# A nanobody against a mycobacterial DUF2283 protein

The surface this nanobody covers consists of a helix bearing acidic, polar and hydrophobic side chains, together with neighboring strands and loops. It belongs to a DUF2283 domain-containing protein from Mycobacteriaceae. All structures and binding effects described here are computed, and none is measured in a laboratory.

Target sequence: MTRARIEVDHSARAAYIDLGTESRGVASTVEVSPTINVDLDEFGMAVGVELLSLSLRSLPLADLWAKCHFRDEHAALIEENLPAILELLAGGQVSSATQGETSSVGGFQLA

Starting nanobody: DVQLQASGGGSVQAGGSLRLSCVASQNLSTSTAMGWYRQVPGSQRERVALIGRYLIAYAGSVEGRFTISRDNAKNSIYLQMNNLKPEDSAVYYCRAISSEEYWGQGTQVTVSS

The predicted pose of the binder on its target:
Amino acid sequence: MTRARIEVDHSARAAYIDLGTESRGVASTVEVSPTINVDLDEFGMAVGVELLSLSLRSLPLADLWAKCHFRDEHAALIEENLPAILELLAGGQVSSATQGETSSVGGFQLA
Amino acid sequence: DVQLQASGGGSVQAGGSLRLSCVASQNLSTSTAMGWYRQVPGSQRERVALIGRYLIAYAGSVEGRFTISRDNAKNSIYLQMNNLKPEDSAVYYCRAISSEEYWGQGTQVTVSS
């Protein structure tokens, strides 16, 4: 079982939530908003969420659920950690070994 | 209004350990984002660890050495700092983010080489 993870790329000003599925790769991508894409597997299930802005102050959860099929556990994981996700996007100073390539990585642990 | 009190700082030799504690004056939601930040004089505060309900994230410079944890029954978060380096010397602050953001008073950590 693969754990969900979030990676924030401060230089690219983007983040990715990997939902930790044993995916066979991304079959399609749905644009939920100009700053939010959802990657889907061949069965139309969400496997990742791409956030194209680190300035997001909320996520359009109703639109996400309406436009994309998420497993219940993944939807709950996003909803229950939303304040921490938004704070991680807002950043903090992270010491960089390489200029502009510094990222922040978080793990989600399901109960 | 929420007050945060950080404690546990001190002086240690390089390679040593310290455990920081931060207690909130009121119950906070288990989904409240909380974290540890540090600042040396003349620099911006930097986040070293963040905890949500299930999300835990670290700055790369401390990953594998520091562990953040939360005890909701005590309205507290902790930072276990192992294998401390002189570069970890700073004032450490705890932070909580709800409808507003709250900062604790800092606790000094000094690591001698």

Numbering runs sequentially along each chain, without an antibody numbering scheme. Every substitution is in the nanobody, and each mutant is compared with the parent sequence, meaning the best design so far.

## CDR2 and CDR1 along the helix

Methionine in place of Gly52 is expected to hurt binding badly. This CDR2 glycine only grazes the target's Asn81 and Ala84, and the mutant has no reliably predicted binding position. Glycine has no side chain, so there may be no room for one this close to the helix.

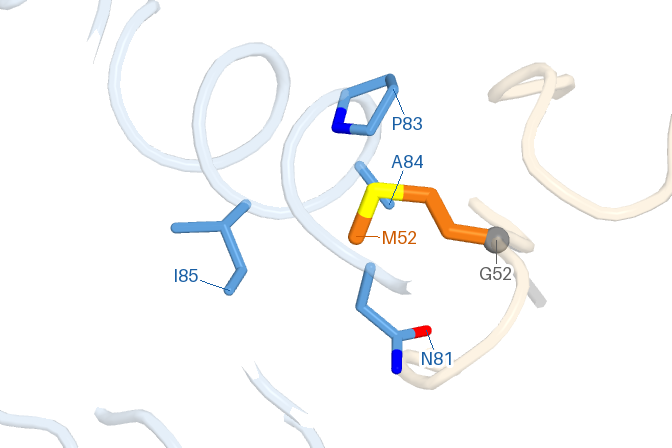
Met52 overlaid on the parent's pose near target Asn81 and Ala84, with the old residue gray, the new one orange and the target blue. Here and below, any dashes link polar atoms that lie close in one sampled model; the description keeps to bonds found in a majority of the models.

With glutamine in place of Tyr54 and isoleucine in place of Leu55, predicted affinity decreases sharply. Gln54 adds a hydrogen bond to the target's Asn81 and trades contact with Gln109 for Leu77 and Leu110. Leu55 lies between helix and strand, against the target's Ile6, Asn81, Ala84, Ile85, Gly106 and Phe108, and isoleucine loses Ala84 and Gly106. The nanobody shifts, breaking the backbone hydrogen bond from its Ile56 to the target's Gly107, which may outweigh the new bond.

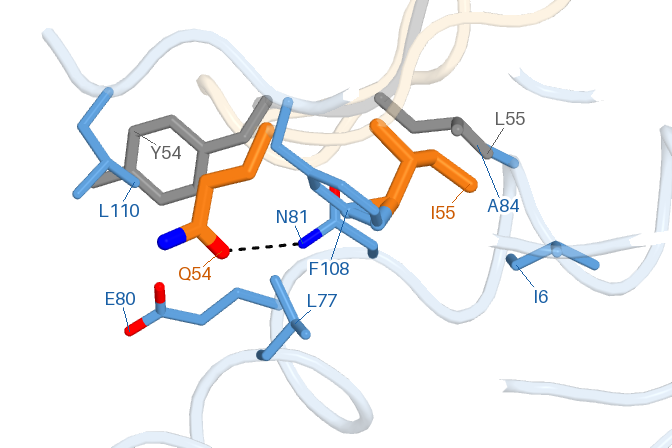
Gln54 and Ile55 with target Ile6, Leu77, Asn81 and Phe108.

A mutant with glutamate in place of Ala33 and tyrosine in place of Gly52 is expected to be a much weaker binder. Ala33, in CDR1, rests on the target's Pro83 and Ala84, and the mutant finds no dependable placement. Both substitutions add bulk beside the helix, and one brings negative charge near the target's Glu87, so either could be responsible.

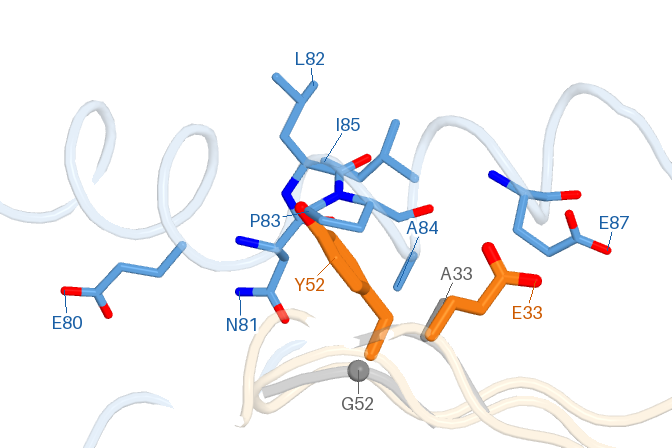
Glu33 and Tyr52 overlaid on the parent's pose near target Pro83, Ala84 and Glu87.

Serine in place of Gly52, combined with aspartate in place of Leu55, is also expected to hurt greatly. No convincing complex emerges. Serine is small, but aspartate would put a charge in leucine's largely hydrophobic pocket, so this mutant cannot show whether serine alone fits.

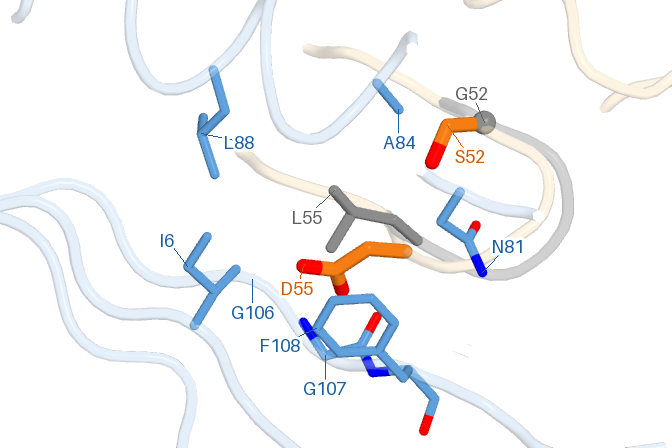
Ser52 and Asp55 overlaid on the parent's pose near target Ile6, Ala84 and Phe108.

Threonine in place of Leu50 brings a large decrease in predicted affinity. This CDR2 leucine covers the target's Ala84, Glu87 and Leu88, and without it the binding position becomes uncertain. Shorter and more polar, threonine probably cannot fill the same space.

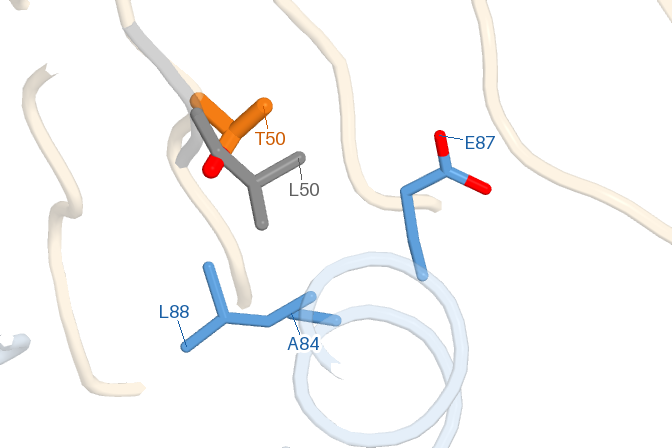
Thr50 overlaid on the parent's pose near target Ala84, Glu87 and Leu88.

Isoleucine in place of Gly52 is expected to give a far weaker binder. As with methionine, no trustworthy complex replaces the glycine's close approach to the target's Asn81 and Ala84. Both flexible and branched side chains appear to crowd the helix, although the loop may also need glycine's backbone freedom.

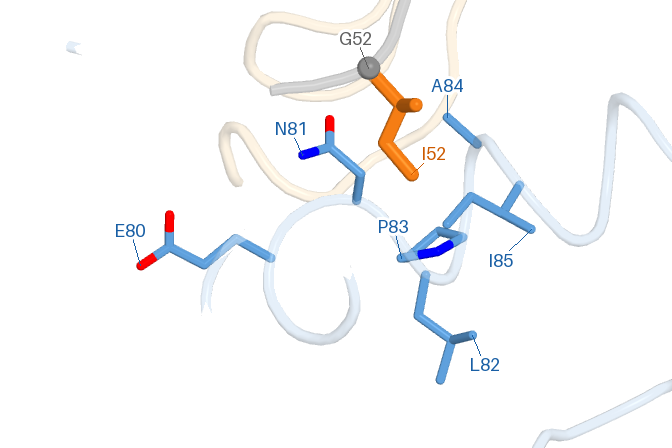
Ile52 overlaid on the parent's pose near target Asn81, Ala84 and Ile85.

For tyrosine in place of Arg53 with tryptophan in place of Leu55, predicted affinity decreases steeply. Arg53 forms a salt bridge with the target's Glu80 and a backbone hydrogen bond to Asn81, whereas tyrosine makes no lasting contact. Trp55, perhaps too large for the pocket, keeps only the target's Ala84 and Phe108. The nanobody moves: its Ile97 reaches the target's Pro83, but its Ser31 and Ala33 lose their hold on the helix.

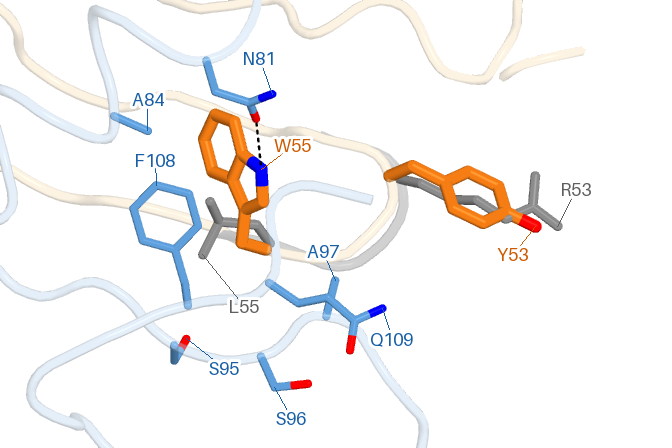
Tyr53 and Trp55 near target Asn81, Ala84 and Phe108, with the parent overlaid on the mutant's pose.

## The acidic residues of the helix

Arginine in place of Ile97 is expected to help binding. Both side chains at this CDR3 position lie against the target's Glu87. Elsewhere, the nanobody's Leu55 gains contact with Gly107, while its framework Arg47 loses a salt bridge to Glu87. These contacts do not clearly explain the gain, though a positive charge plausibly suits the acidic neighbor. Arg97 is carried forward in the parent sequence.

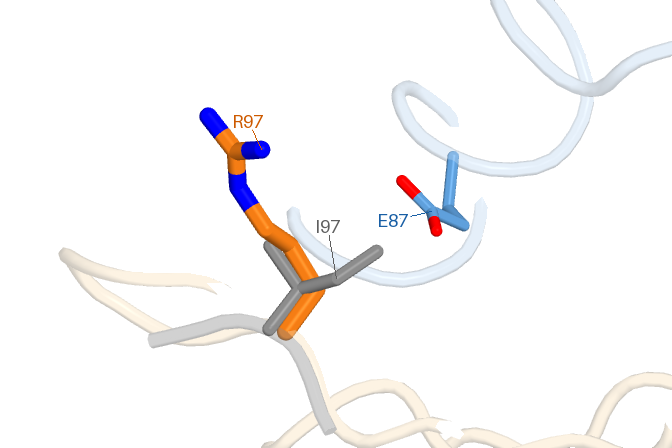
Arginine in place of Ile97, beside target Glu87.

Threonine in place of Ser31 together with isoleucine in place of Arg53 is expected to hurt considerably. Both new residues touch the target's Glu80, but the serine's hydrogen bond to its backbone and the arginine's salt bridge are gone. Small packing gains in CDR3 come with small losses in CDR2. Glu80 seems to need polar partners, although the two substitutions cannot be judged separately.

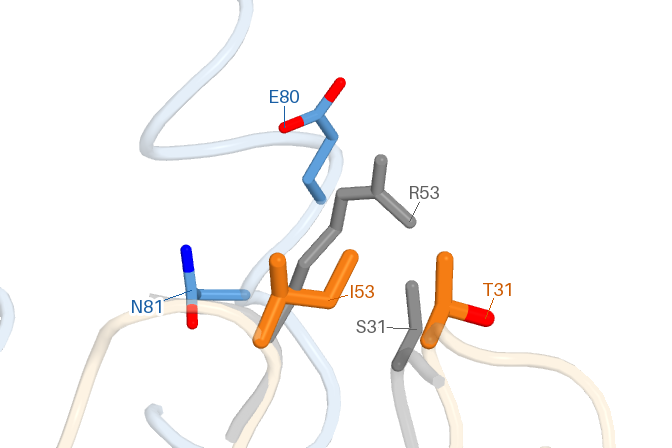
Thr31 and Ile53 with target Glu80 and Asn81.

## CDR2 between helix and strand

With glutamine in place of Leu55, the nanobody is expected to be a much weaker binder. Leucine's broad contact with the target, including Ile6, Ile85 and Phe108, gives way to an uncertain placement. Since this substitution stands alone and glutamine is of similar size, the likely cause is the cost of burying a polar amide.

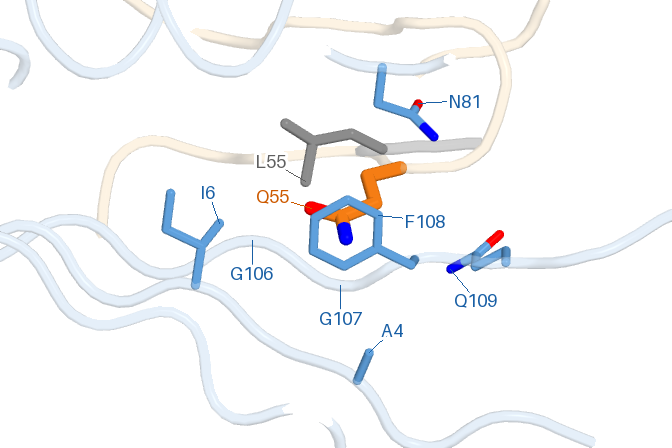
Gln55 overlaid on the parent's pose near target Ile6, Asn81 and Phe108.

With asparagine in place of Tyr54 and leucine in place of Ile56, predicted affinity increases. Asn54 gives up tyrosine's contact with the target's Leu110 but keeps its backbone hydrogen bonds, and adds side-chain bonds to Asn81 and the backbone of Gln109. Leu56 preserves the backbone bond to the target's Gly107 and now also touches Gln109. The short amide appears well placed to link helix and loop, though neither substitution earns the credit alone. Both join Arg97 in the parent sequence.

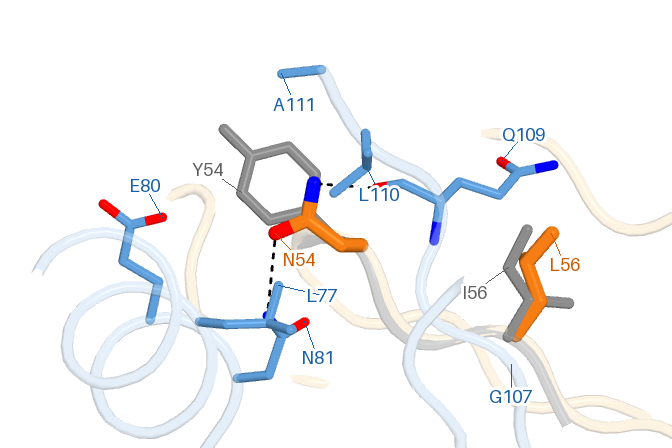
Asn54 and Leu56 with target Leu77, Asn81, Gly107 and Gln109.

## CDR3 at Glu87

Tyrosine in place of Arg95, paired with lysine in place of Arg97, is expected to hurt. In the current parent sequence, both arginines form salt bridges with the target's Glu87, and Arg97 also touches Leu86. Tyr95 offers a hydrogen bond instead, and Lys97 merely lies against Glu87. The nanobody's framework Tyr37 loses its hydrogen bond to that glutamate too. Losing both charge pairs probably explains the decline.

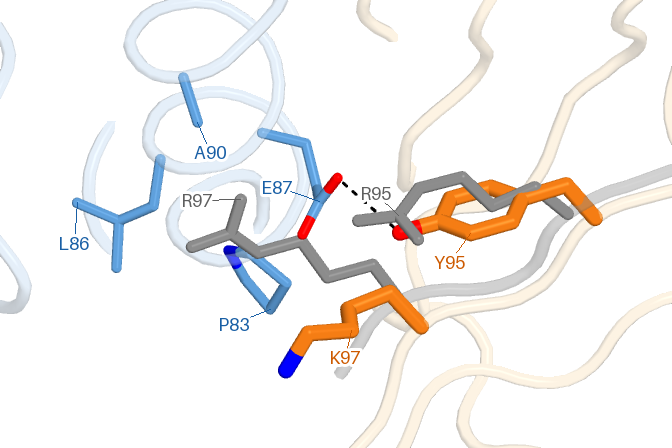
Tyr95 and Lys97 with target Leu86 and Glu87.

## The CDR2 contacts and their neighbors

Valine in place of Asn54 with methionine in place of Leu55 produces a large decrease in predicted affinity. Valine has no polar side chain and retains only the backbone hydrogen bond to the target's Asn81. Methionine picks up the target's Asn81 and Leu88 but leaves Ile6, Gly106 and Gly107, and the nanobody's Arg97 loses its salt bridge. Hydrophobic character alone is apparently not enough across these two positions.

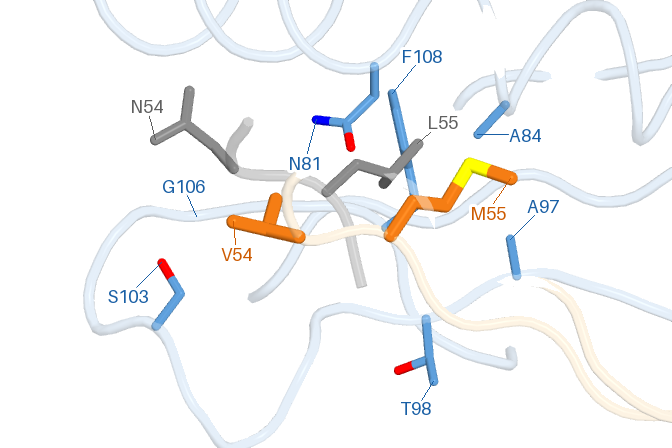
Val54 and Met55 with target Asn81, Ala84 and Phe108.

A mutant with isoleucine in place of Gly52 and glutamate in place of Leu55 is expected to be a far weaker binder. No credible complex is predicted. Ile52 has this effect by itself, so little is learned about glutamate, though its charge is an unlikely match for the pocket.

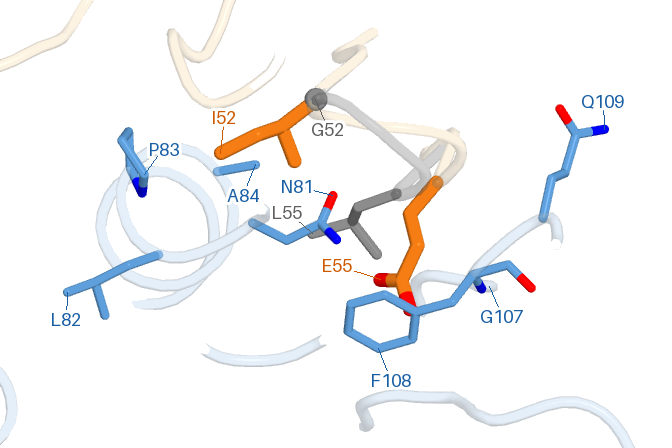
Ile52 and Glu55 overlaid on the parent's pose near target Asn81, Ala84 and Phe108.

Isoleucine in place of Leu56, along with aspartate in place of Arg97, is expected to hurt severely. The mutant has no dependable binding position. Earlier parent sequences accommodate Ile56, so suspicion falls on aspartate, which replaces a salt bridge to the target's Glu87 with a like charge.

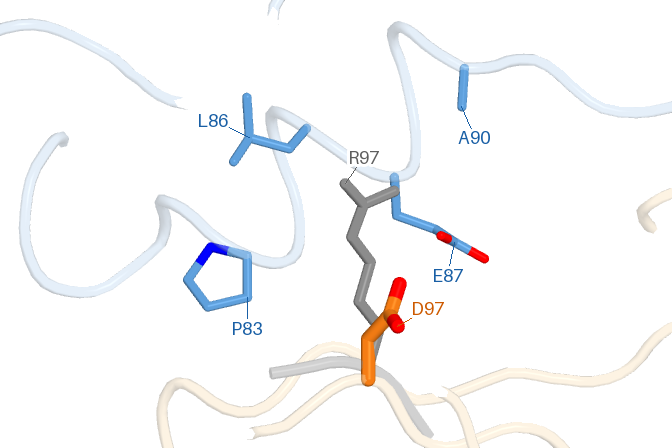
Asp97 overlaid on the parent's pose near target Leu86 and Glu87.

With valine in place of both Ala33 and Ala57, predicted affinity decreases greatly. Val33 keeps the target's Pro83 and Ala84 and adds Glu87, while Val57 makes no stable contact where alanine brushes Leu88 and the strand. Three hydrogen bonds disappear: from the nanobody's Ser31 to the backbone of Glu80, and from its Tyr37 and Arg47 to Glu87. The added bulk may disturb the fit along the helix.

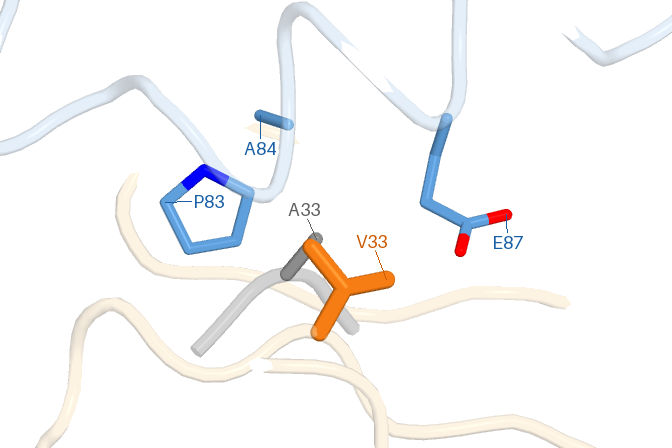
Valine in place of Ala33, beside target Pro83, Ala84 and Glu87.

## The whole interface

The best design carries Asn54, Leu56 and Arg97. It is expected to be a much stronger binder than the starting nanobody, and its interface is predicted with confidence.

Final nanobody: DVQLQASGGGSVQAGGSLRLSCVASQNLSTSTAMGWYRQVPGSQRERVALIGRNLLAYAGSVEGRFTISRDNAKNSIYLQMNNLKPEDSAVYYCRARSSEEYWGQGTQVTVSS

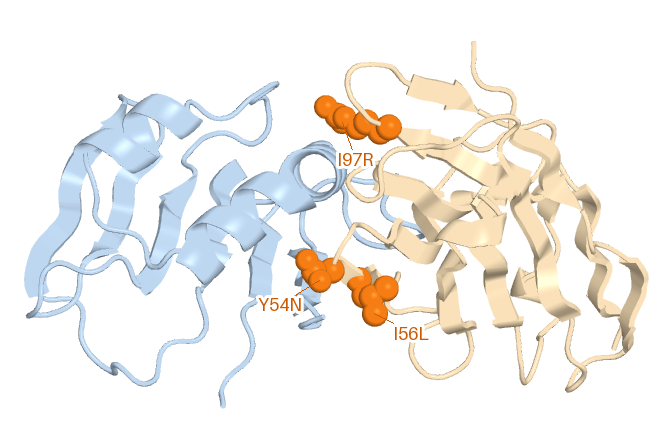
The final complex, with the target pale blue, the nanobody pale orange and the substituted side chains as orange spheres.

The predictions favor hydrophobic contacts flanked by polar ones. The nanobody's Leu55 fills the pocket around the target's Ile6, Ile85 and Phe108, and its Leu50 covers Leu88. Asparagine at 54 and leucine at 56 are favored together, tying CDR2 to the target's Asn81, Gly107 and Gln109. The target's glutamates suit positive charges and hydrogen-bond donors: the nanobody's Arg53 and Ser31 at Glu80, and its Arg95, Arg97 and Tyr37 at Glu87, with Arg47 bonding to the nearby backbone.

The predictions argue against replacing the nanobody's Gly52 or putting polar side chains at 50 or 55. Less directly, since the evidence comes from paired substitutions, they discourage reshaping the side chain at 55, enlarging Ala33 and Ala57, and placing negative charge near the target's Glu87.